# Side-Chain Requirements of a Minibinder Against a Nucleoside Deaminase

The starting design was a three-helix binder of 69 residues, set against a helix and the adjoining strands of a nucleoside deaminase from Alphaproteobacteria.

Target sequence: MQTDTDEHWMQMAIDVARSKGSDPSTSPLGCVIVLDGRVIAAERNQTKELPDATAHAEMMAIRRACEQTGELELRGATLYSTLQPCGMCTMASIWSKVGRVVYGAGRNDVHPMYFEAKHVDTLGFIEDAYRDDIEIEGGCLRDACAELYYGPDADLNKEEQANL

Starting design: SEGRWKEFFERANSEEELEYLLETAEFMYEVMEEFAEEDGDPNAEEIAEFYRAQIDYLEARLAEVRAAQ

This is the structural model for those sequences.
């Protein structure tokens, strides 16, 4: 469809992230899943609100999309996330059978507090998957997405870092 | 970035394309209204008004396309 672009859908993910507030300490991630030119899920981080340590935006969005479609598998869908998915969410994306993952800011564009490990290579997870039909791309609206988060050089104490 | 949705929508001129775009804008409006109710957060309400504007634009465009047929 000529009117659909990755940037259009990523802007919606940014809007979802911003709905949680402007405070980088709240992990304002937004995730949108698109299938056949339609948004079938739009979710934000809910780890504190539920509470559920696994309730990342991507996890919530995958669950909602499956509920919305009534299907176990999201074949042909694209997952848009404002921040590069962590190891958990990358594996969840592989299991969900999405066709594409598109993210905005990469792990090196933001403070490491948003990630669980120093050296986990989630792009390598996609390459190592038994599936050979899933694509992952970063940098979609990179600067706008990165502005949601603490920068890589932010000086944070231990209590400010959710991954500690 | 606010003016960019009009440029994106101006490319669509069929009833089917406009219906898809309208469904999406309505979906996002409802999502933002739900977030606003959950949090009481004014950001979500402000963003909902942004999607309301998209809905209004798309409804007008769709009416024009249907009348021309």
């Amino acid at each position: 469809m000529q009117t659909d672009t990755d940037e259009h859908w990523m802007q919606m993910a940014i809007d979802v992230a911003r709905s949680k507030g402007s405070d980088p300490s709240t992990s304002p991630l937004g995730c949108v899943i698109v299938l056949d030119g339609r948004v079938i899920a739009a979710e934000r981080n809910q780890t504190k609100e539920l509470p559920d340590a696994t309730a990342h935006a991507e996890m919530m969005a995958i669950r909602r999309a499956c509920e919305q479609t009534g299907e176990l598998e999201l074949r042909g869908a694209t997952l848009y996330s404002t921040l590069q998915p962590c190891g958990m969410c990358t594996m969840a994306s592989i299991w969900s059978k999405v066709g594409r993952v598109v993210y905005g800011a990469g792990r090196n564009d933001v403070h490491p507090m948003y990630f669980e490990a120093k050296h986990v290579d989630t792009l390598g997870f996609i390459e190592d998957a038994y599936r050979d039909d899933i694509e992952i791309e970063g940098g979609c609206l990179r600067d706008a997405c990165a502005e949601l988060y603490y920068g890589p050089d932010a000086d944070l104490n231990k209590e400010e870092q959710a991954n500690l | 970035s606010e003016g960019r949705w009009k440029e994106f929508f101006e490319r669509a001129n069929s009833e089917e394309e406009l219906e898809y775009l309208l469904e999406t804008a309505e979906f996002m409006y409802e999502v933002m209204e739900e977030f606003a109710e959950e949090d009481g957060d004014p950001n979500a309400e402000e963003i909902a008004e942004f999607y309301r504007a998209q809905i209004d634009y798309l409804e007008a465009r769709l009416a024009e396309v249907r009348a021309a047929q």

The binder's second helix ran along the site, laying Thr24, Phe27, Met28, Met32 and Phe35 on a largely nonpolar strip between target Arg38 and Arg44. Its first helix lay against target His8, and its third against target Met12, Asp15, Arg18 and Ser19.

All structures and outcomes here were computed, and none was tested by experiment. Each mutant was compared with the parent sequence, the best design at that point, and substitutions were carried forward only where stated.

## The flanks and centre of the nonpolar strip

The mutant carrying Phe8→Met and Arg11→Met was predicted to underperform the parent sequence. Met8 still rested on target His8, but Met11 gave up a marginal contact with target Gln2, and binder Arg4, Phe9 and Thr24 each lost an interaction. The first helix may have been less well seated.

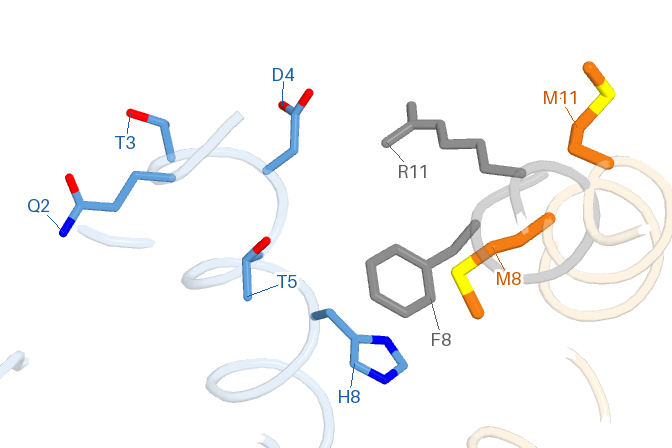
Phe8→Met and Arg11→Met are shown with old side chains in gray, new ones in orange and target residues, including Gln2 and His8, in blue. Here and below, any dashes link polar atoms that lie close in one sampled model; a bond that most other predictions lack is treated as absent in the text.

With Glu23→Lys, the binder was expected to bind more weakly. Glu23 had formed a salt bridge with target Arg38, which the lysine only grazed. Replacing an attraction with a like charge probably explained the loss.

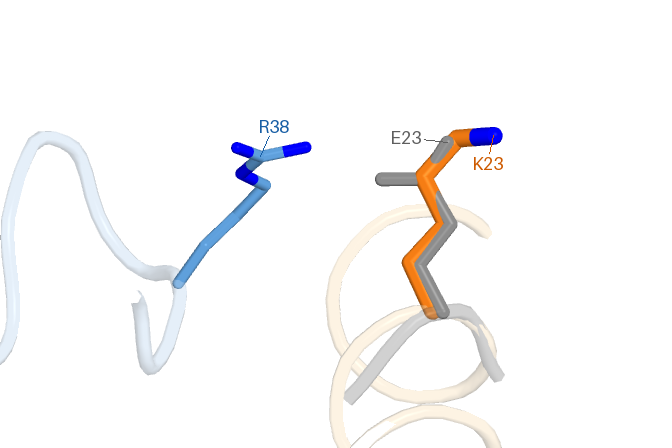
Glu23→Lys is shown beside target Arg38.

Modelled binding under Arg4→Lys and Phe35→Tyr was impaired. Lys4 did not keep the salt bridge to target Glu7, and Tyr35 stayed on target Arg44 but left Val16. The added hydroxyl may have suited that nonpolar contact poorly, although neither substitution was tested alone.

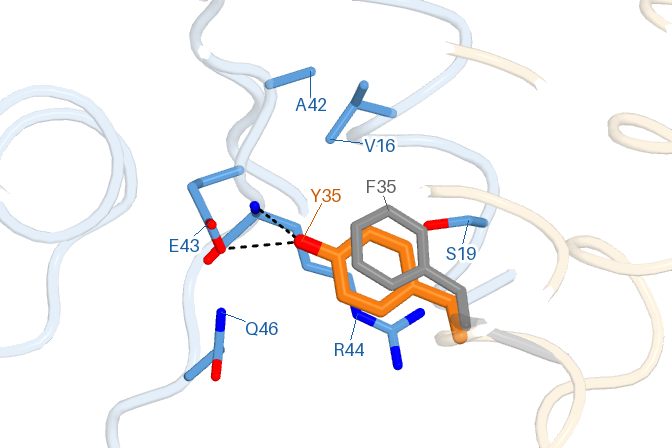
Phe35→Tyr is shown with target Val16, Ser19 and Arg44.

The Phe35→Thr and Asp41→Asn mutant fell far below the parent sequence in predicted binding. Thr35 exchanged target Val16 and Arg44 for target Lys20, whose backbone also made a new hydrogen bond with Asn41. Binder Glu38 lost its salt bridge to target Arg44. The new loop contacts apparently could not replace the packing of a broad ring.

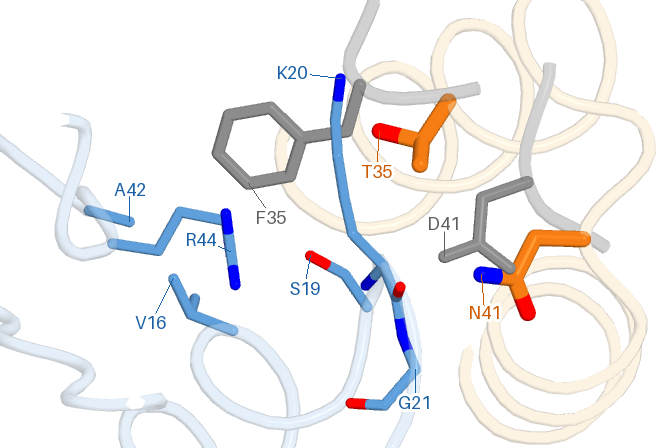
Phe35→Thr and Asp41→Asn are shown near target Val16, Lys20 and Arg44.

Phe27→Glu gave a binder computed to bind far more weakly. The phenylalanine had covered target Val39 and Ala41, and the mutant could not be placed reliably. Burying a carboxylate against these nonpolar strand residues would probably be costly.

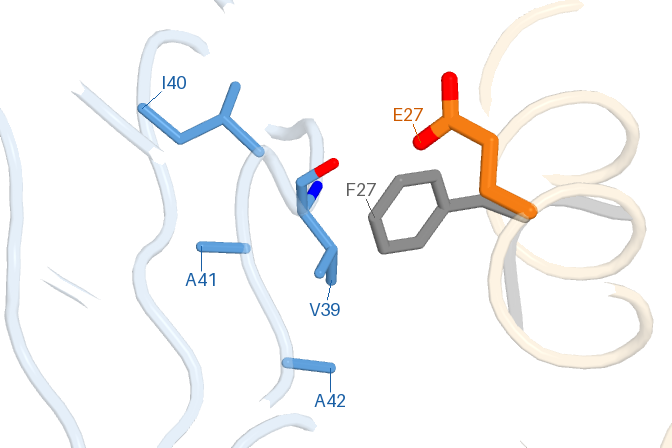
Phe27→Glu is overlaid on the parent pose beside target Val39, Ile40 and Ala41.

## The polar rim and neighbouring loops

Predicted binding under Arg4→Glu and Ala12→Ser was essentially preserved, and the parent sequence was kept. Position 12 made no stable contact in either form. The salt bridge from position 4 to target Glu7 disappeared, which suggested that it had contributed little.

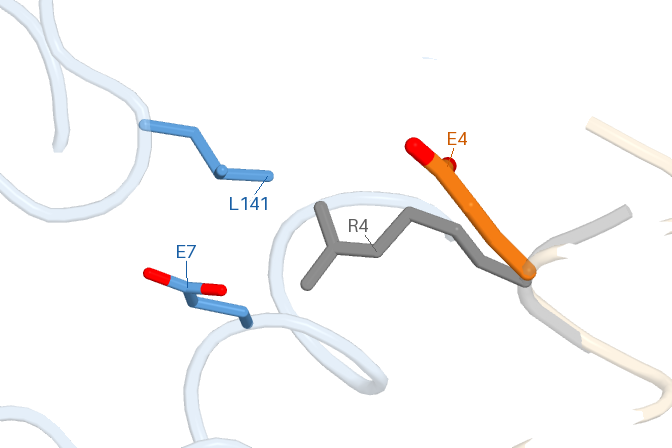
Arg4→Glu is shown with target Glu7 and Leu141.

The Tyr20→Lys mutant was predicted to outperform the parent sequence by a wide margin, and replaced it. Like the tyrosine, the lysine lay against target Arg38, but it also hydrogen-bonded to the backbone of target Asp36, while binder Thr24 gained a bond to the backbone of target Val39. These bonds seemingly outweighed both the like charge of Arg38 and the departure of binder Phe35 from target Val16.

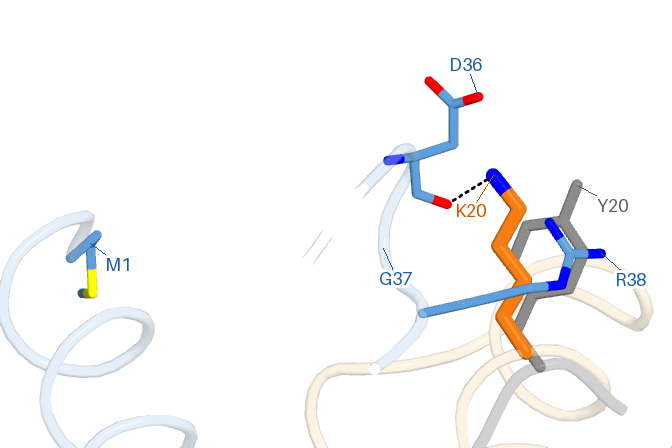
Tyr20→Lys is shown beside target Asp36, Gly37 and Arg38.

With Phe35→Met and Ala44→Leu, the binder was expected to bind more weakly than its new parent. Met35 retained target Arg44, and both new side chains settled on target Ser19, where binder Asn43 and Ile47 lost their packing. The pair may simply have displaced useful contacts.

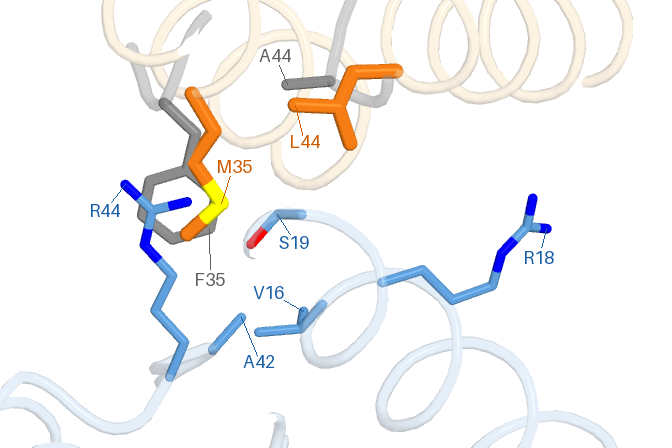
Phe35→Met and Ala44→Leu are shown around target Val16, Ser19 and Arg44.

Under Asn43→Asp, modelled binding was about the same, and the substitution was not adopted. Asn43 had hydrogen-bonded to the backbone of target Arg18 and touched Ser19, whereas the aspartate only brushed target Arg18 and Gly21. The original contacts therefore appeared dispensable.

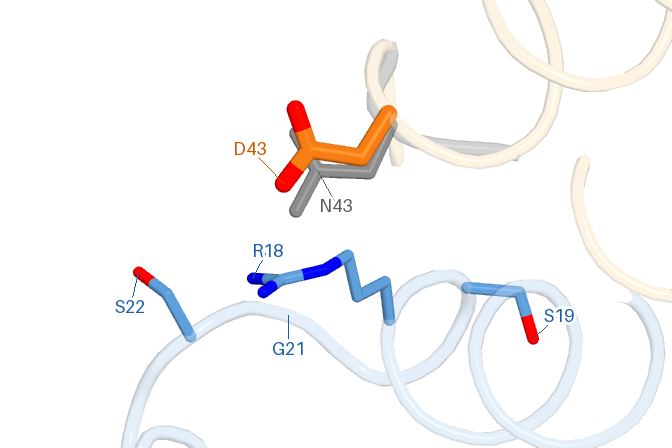
Asn43→Asp is shown with target Arg18, Ser19 and Gly21.

## Along the target helix

The Phe9→Arg and Phe50→Tyr mutant underperformed the parent sequence in the prediction. Position 9 lost target His8, and position 50 its faint contact with target Asp15. The hydrogen bonds from binder Lys20 and Thr24 to the target backbone also vanished, suggesting a disturbance beyond the substituted sites.

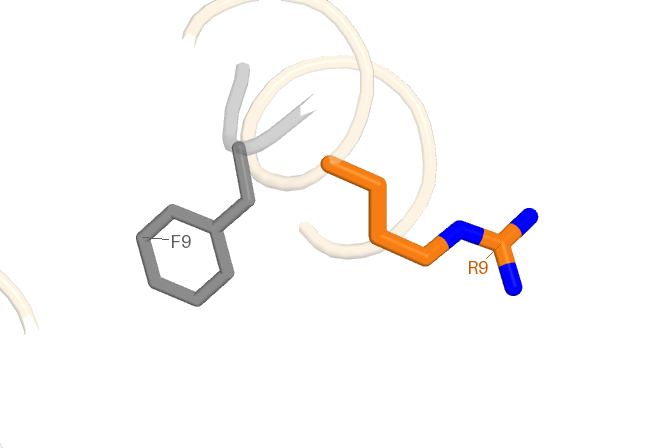
Phe9→Arg is shown with the parent binder overlaid on the mutant pose and no target residue near enough to draw.

Leu21→Phe with Thr24→Ser gave a binder predicted to bind more strongly, and both were carried forward. Phe21 reached target Trp9, where leucine had made no lasting contact. Ser24 kept the hydrogen bond to target Val39 and touched target Trp9 in place of Met12. Aromatic packing plausibly helped, perhaps with room made by the smaller serine, but the two effects were not separated.

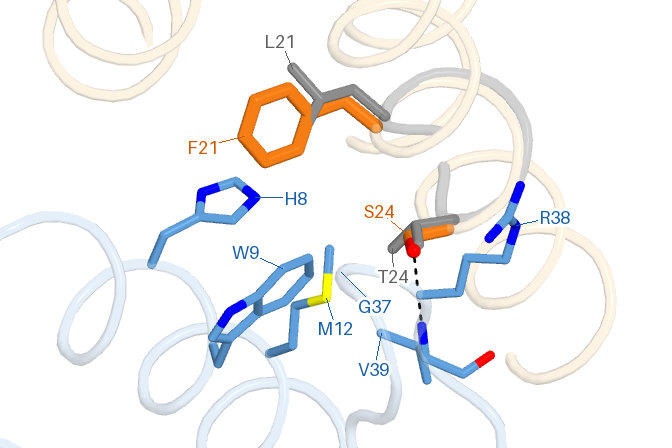
Leu21→Phe and Thr24→Ser are shown with target Trp9, Met12 and Val39.

Computed binding under Phe8→Arg and Phe21→Tyr was impaired. Phe8 had covered target Asp4, Thr5 and His8. The arginine lost Thr5 but formed a salt bridge with Asp4 and hydrogen bonds to His8 and the Asp4 backbone, while Tyr21 moved from target Trp9 to His8. The new polar interactions, which compete with water, may not have repaid the lost aromatic packing.

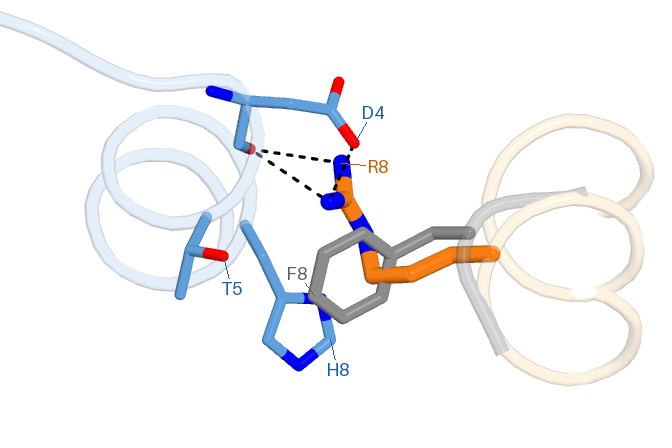
Phe8→Arg is shown against target Asp4, Thr5 and His8.

The Met32→Asn and Ala44→His mutant was predicted to fall far short of the parent sequence, and yielded no trustworthy pose. Met32 had spanned target Asp15, Val16 and Ser19, while Ala44 had scarcely reached Ser19. Lost nonpolar packing, crowding by the histidine, or both could have been responsible.

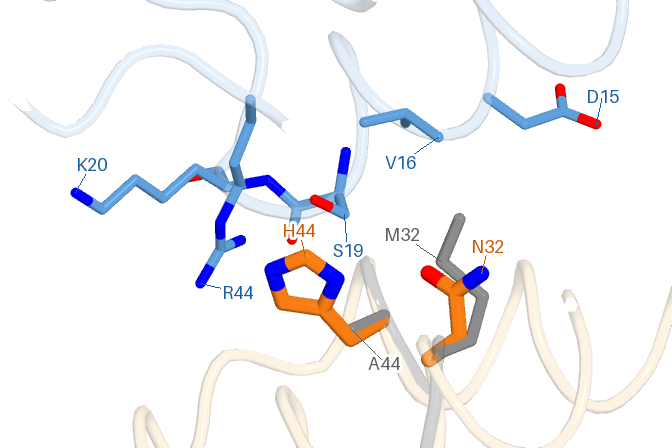
Met32→Asn and Ala44→His are overlaid on the parent pose near target Asp15, Val16 and Ser19.

With Phe9→Leu and Phe35→Trp, the binder was expected to bind more strongly, and it became the parent sequence. Leu9 kept target His8. Whereas Phe35 had touched only target Arg44, the tryptophan also covered Val16, Ser19 and Glu43. Binder Asp41 gained a hydrogen bond to target Ser19, though binder Val31 and Glu38 lost contacts. The indole may have helped by bridging helix and strand, but its share was not isolated.

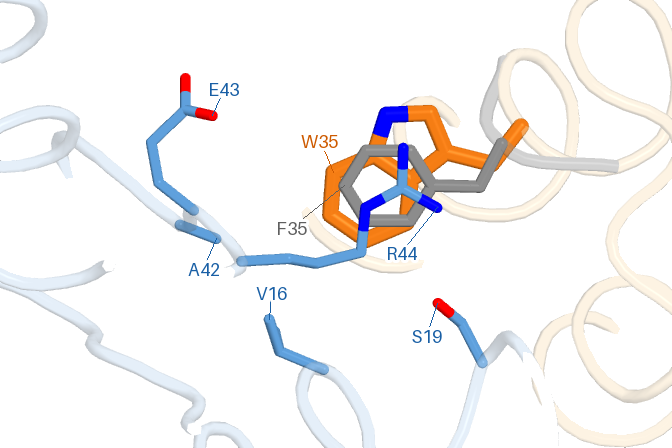
Phe35→Trp is shown among target Val16, Ser19, Glu43 and Arg44.

Predicted binding under Leu9→Gln and Phe21→Met was severely impaired. Gln9 left target His8, and Met21 barely reached it, where Phe21 had lain on both His8 and Trp9. Binder Phe8 and Arg11 also lost interactions with target Asp4. A new salt bridge from binder Arg4 to target Asp15 apparently could not offset the loosened nonpolar cluster.

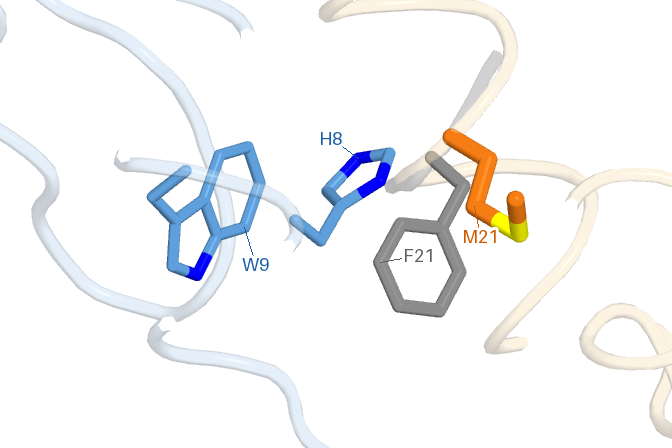
Phe21→Met is shown beside target His8 and Trp9.

## The second helix and its neighbours

The Met32→Ser mutant greatly underperformed the parent sequence in modelled binding. Serine held none of the methionine's contacts with target Asp15, Val16 and Ser19. The binder shifted, losing packing as far away as target Asp4 and Arg38, which implied that the long side chain helped to anchor the whole pose.

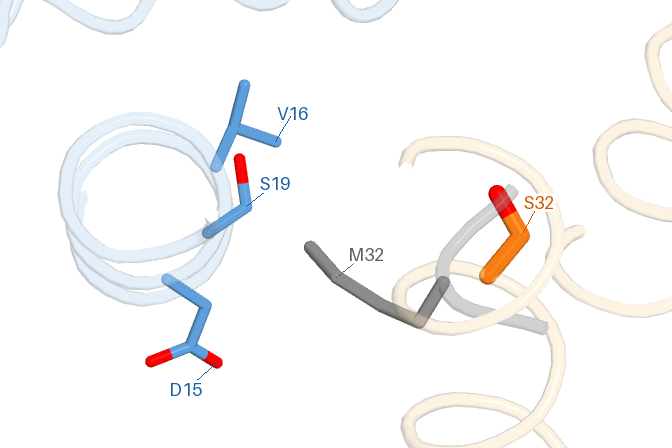
Met32→Ser is shown with target Asp15, Val16 and Ser19.

Lys20→Tyr with Phe27→Ile gave a binder computed to bind far more weakly, with no dependable placement. Binder Lys20 had held target Asp36 through a hydrogen bond and a salt bridge, and Phe27 had covered target Val39, Ile40 and Ala41. Tyrosine had already fared worse at position 20, so the cost of the branched isoleucine remained uncertain.

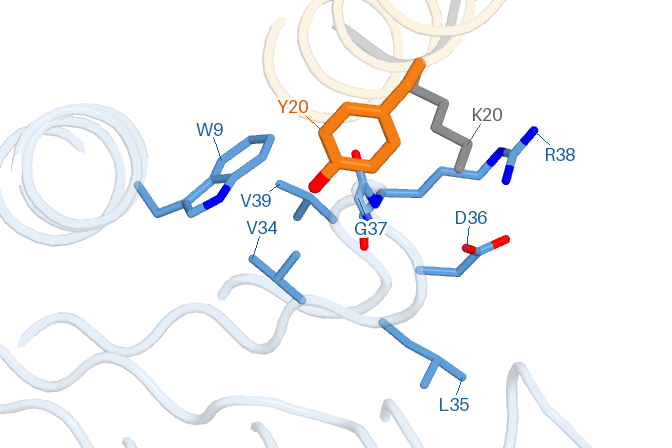
Lys20→Tyr is overlaid on the parent pose near target Asp36, Gly37 and Arg38.

Under Leu9→Ile and Ala25→Ile, predicted binding was reduced. Ile25 pressed on target Met12, which alanine had hardly touched, but Ile9 lost target His8, and binder Phe21 left both His8 and Trp9. Branching at position 9 or added bulk at 25 may have unsettled this cluster.

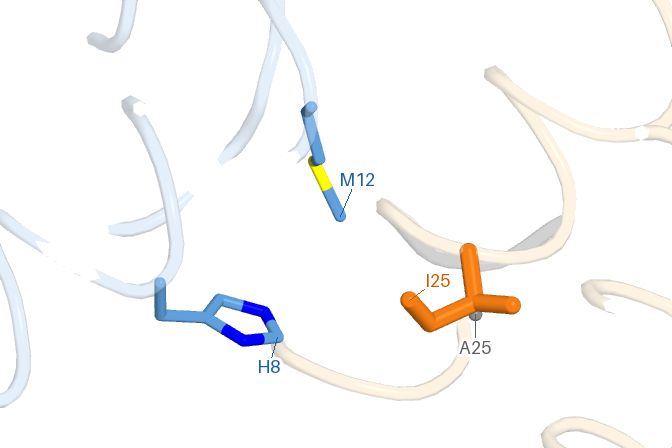
Ala25→Ile is shown with target His8 and Met12.

## The interface as a whole

The best design carried Phe9→Leu, Tyr20→Lys, Leu21→Phe, Thr24→Ser and Phe35→Trp. It was predicted to bind far better than the starting design, with a confidently modelled interface.

Final design: SEGRWKEFLERANSEEELEKFLESAEFMYEVMEEWAEEDGDPNAEEIAEFYRAQIDYLEARLAEVRAAQ

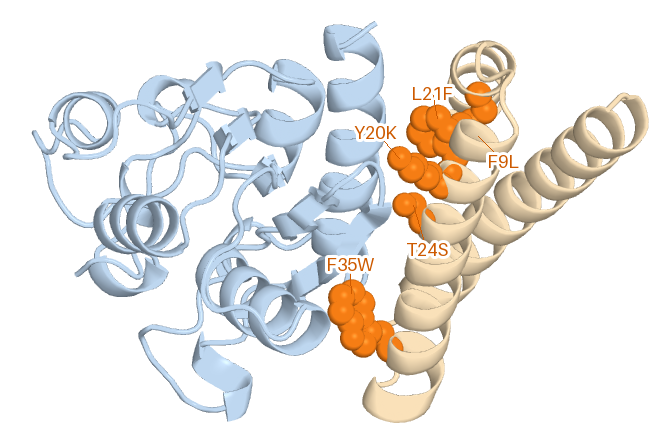
The final complex is shown with the target in pale blue, the binder in pale orange and side chains that differ from the start as orange spheres.

The predictions favored large nonpolar side chains along the binder's second helix. The clearest evidence, from single substitutions, supported phenylalanine at 27 over target Val39 to Ala41 and methionine at 32 against target Val16. Paired substitutions supported tryptophan at 35 between target Val16 and Arg44, and a cluster of binder Phe8, Leu9 and Phe21 around target His8 and Trp9.

Among polar positions, they favored lysine at 20 to reach target Asp36, an acid at 23 facing target Arg38, and a small hydroxyl side chain at 24 for the backbone of target Val39. Binder positions 4 and 43 appeared more tolerant. The predictions argued against short or charged residues on the nonpolar strip, a positive charge at 23, and new contacts gained at the expense of existing aromatic packing.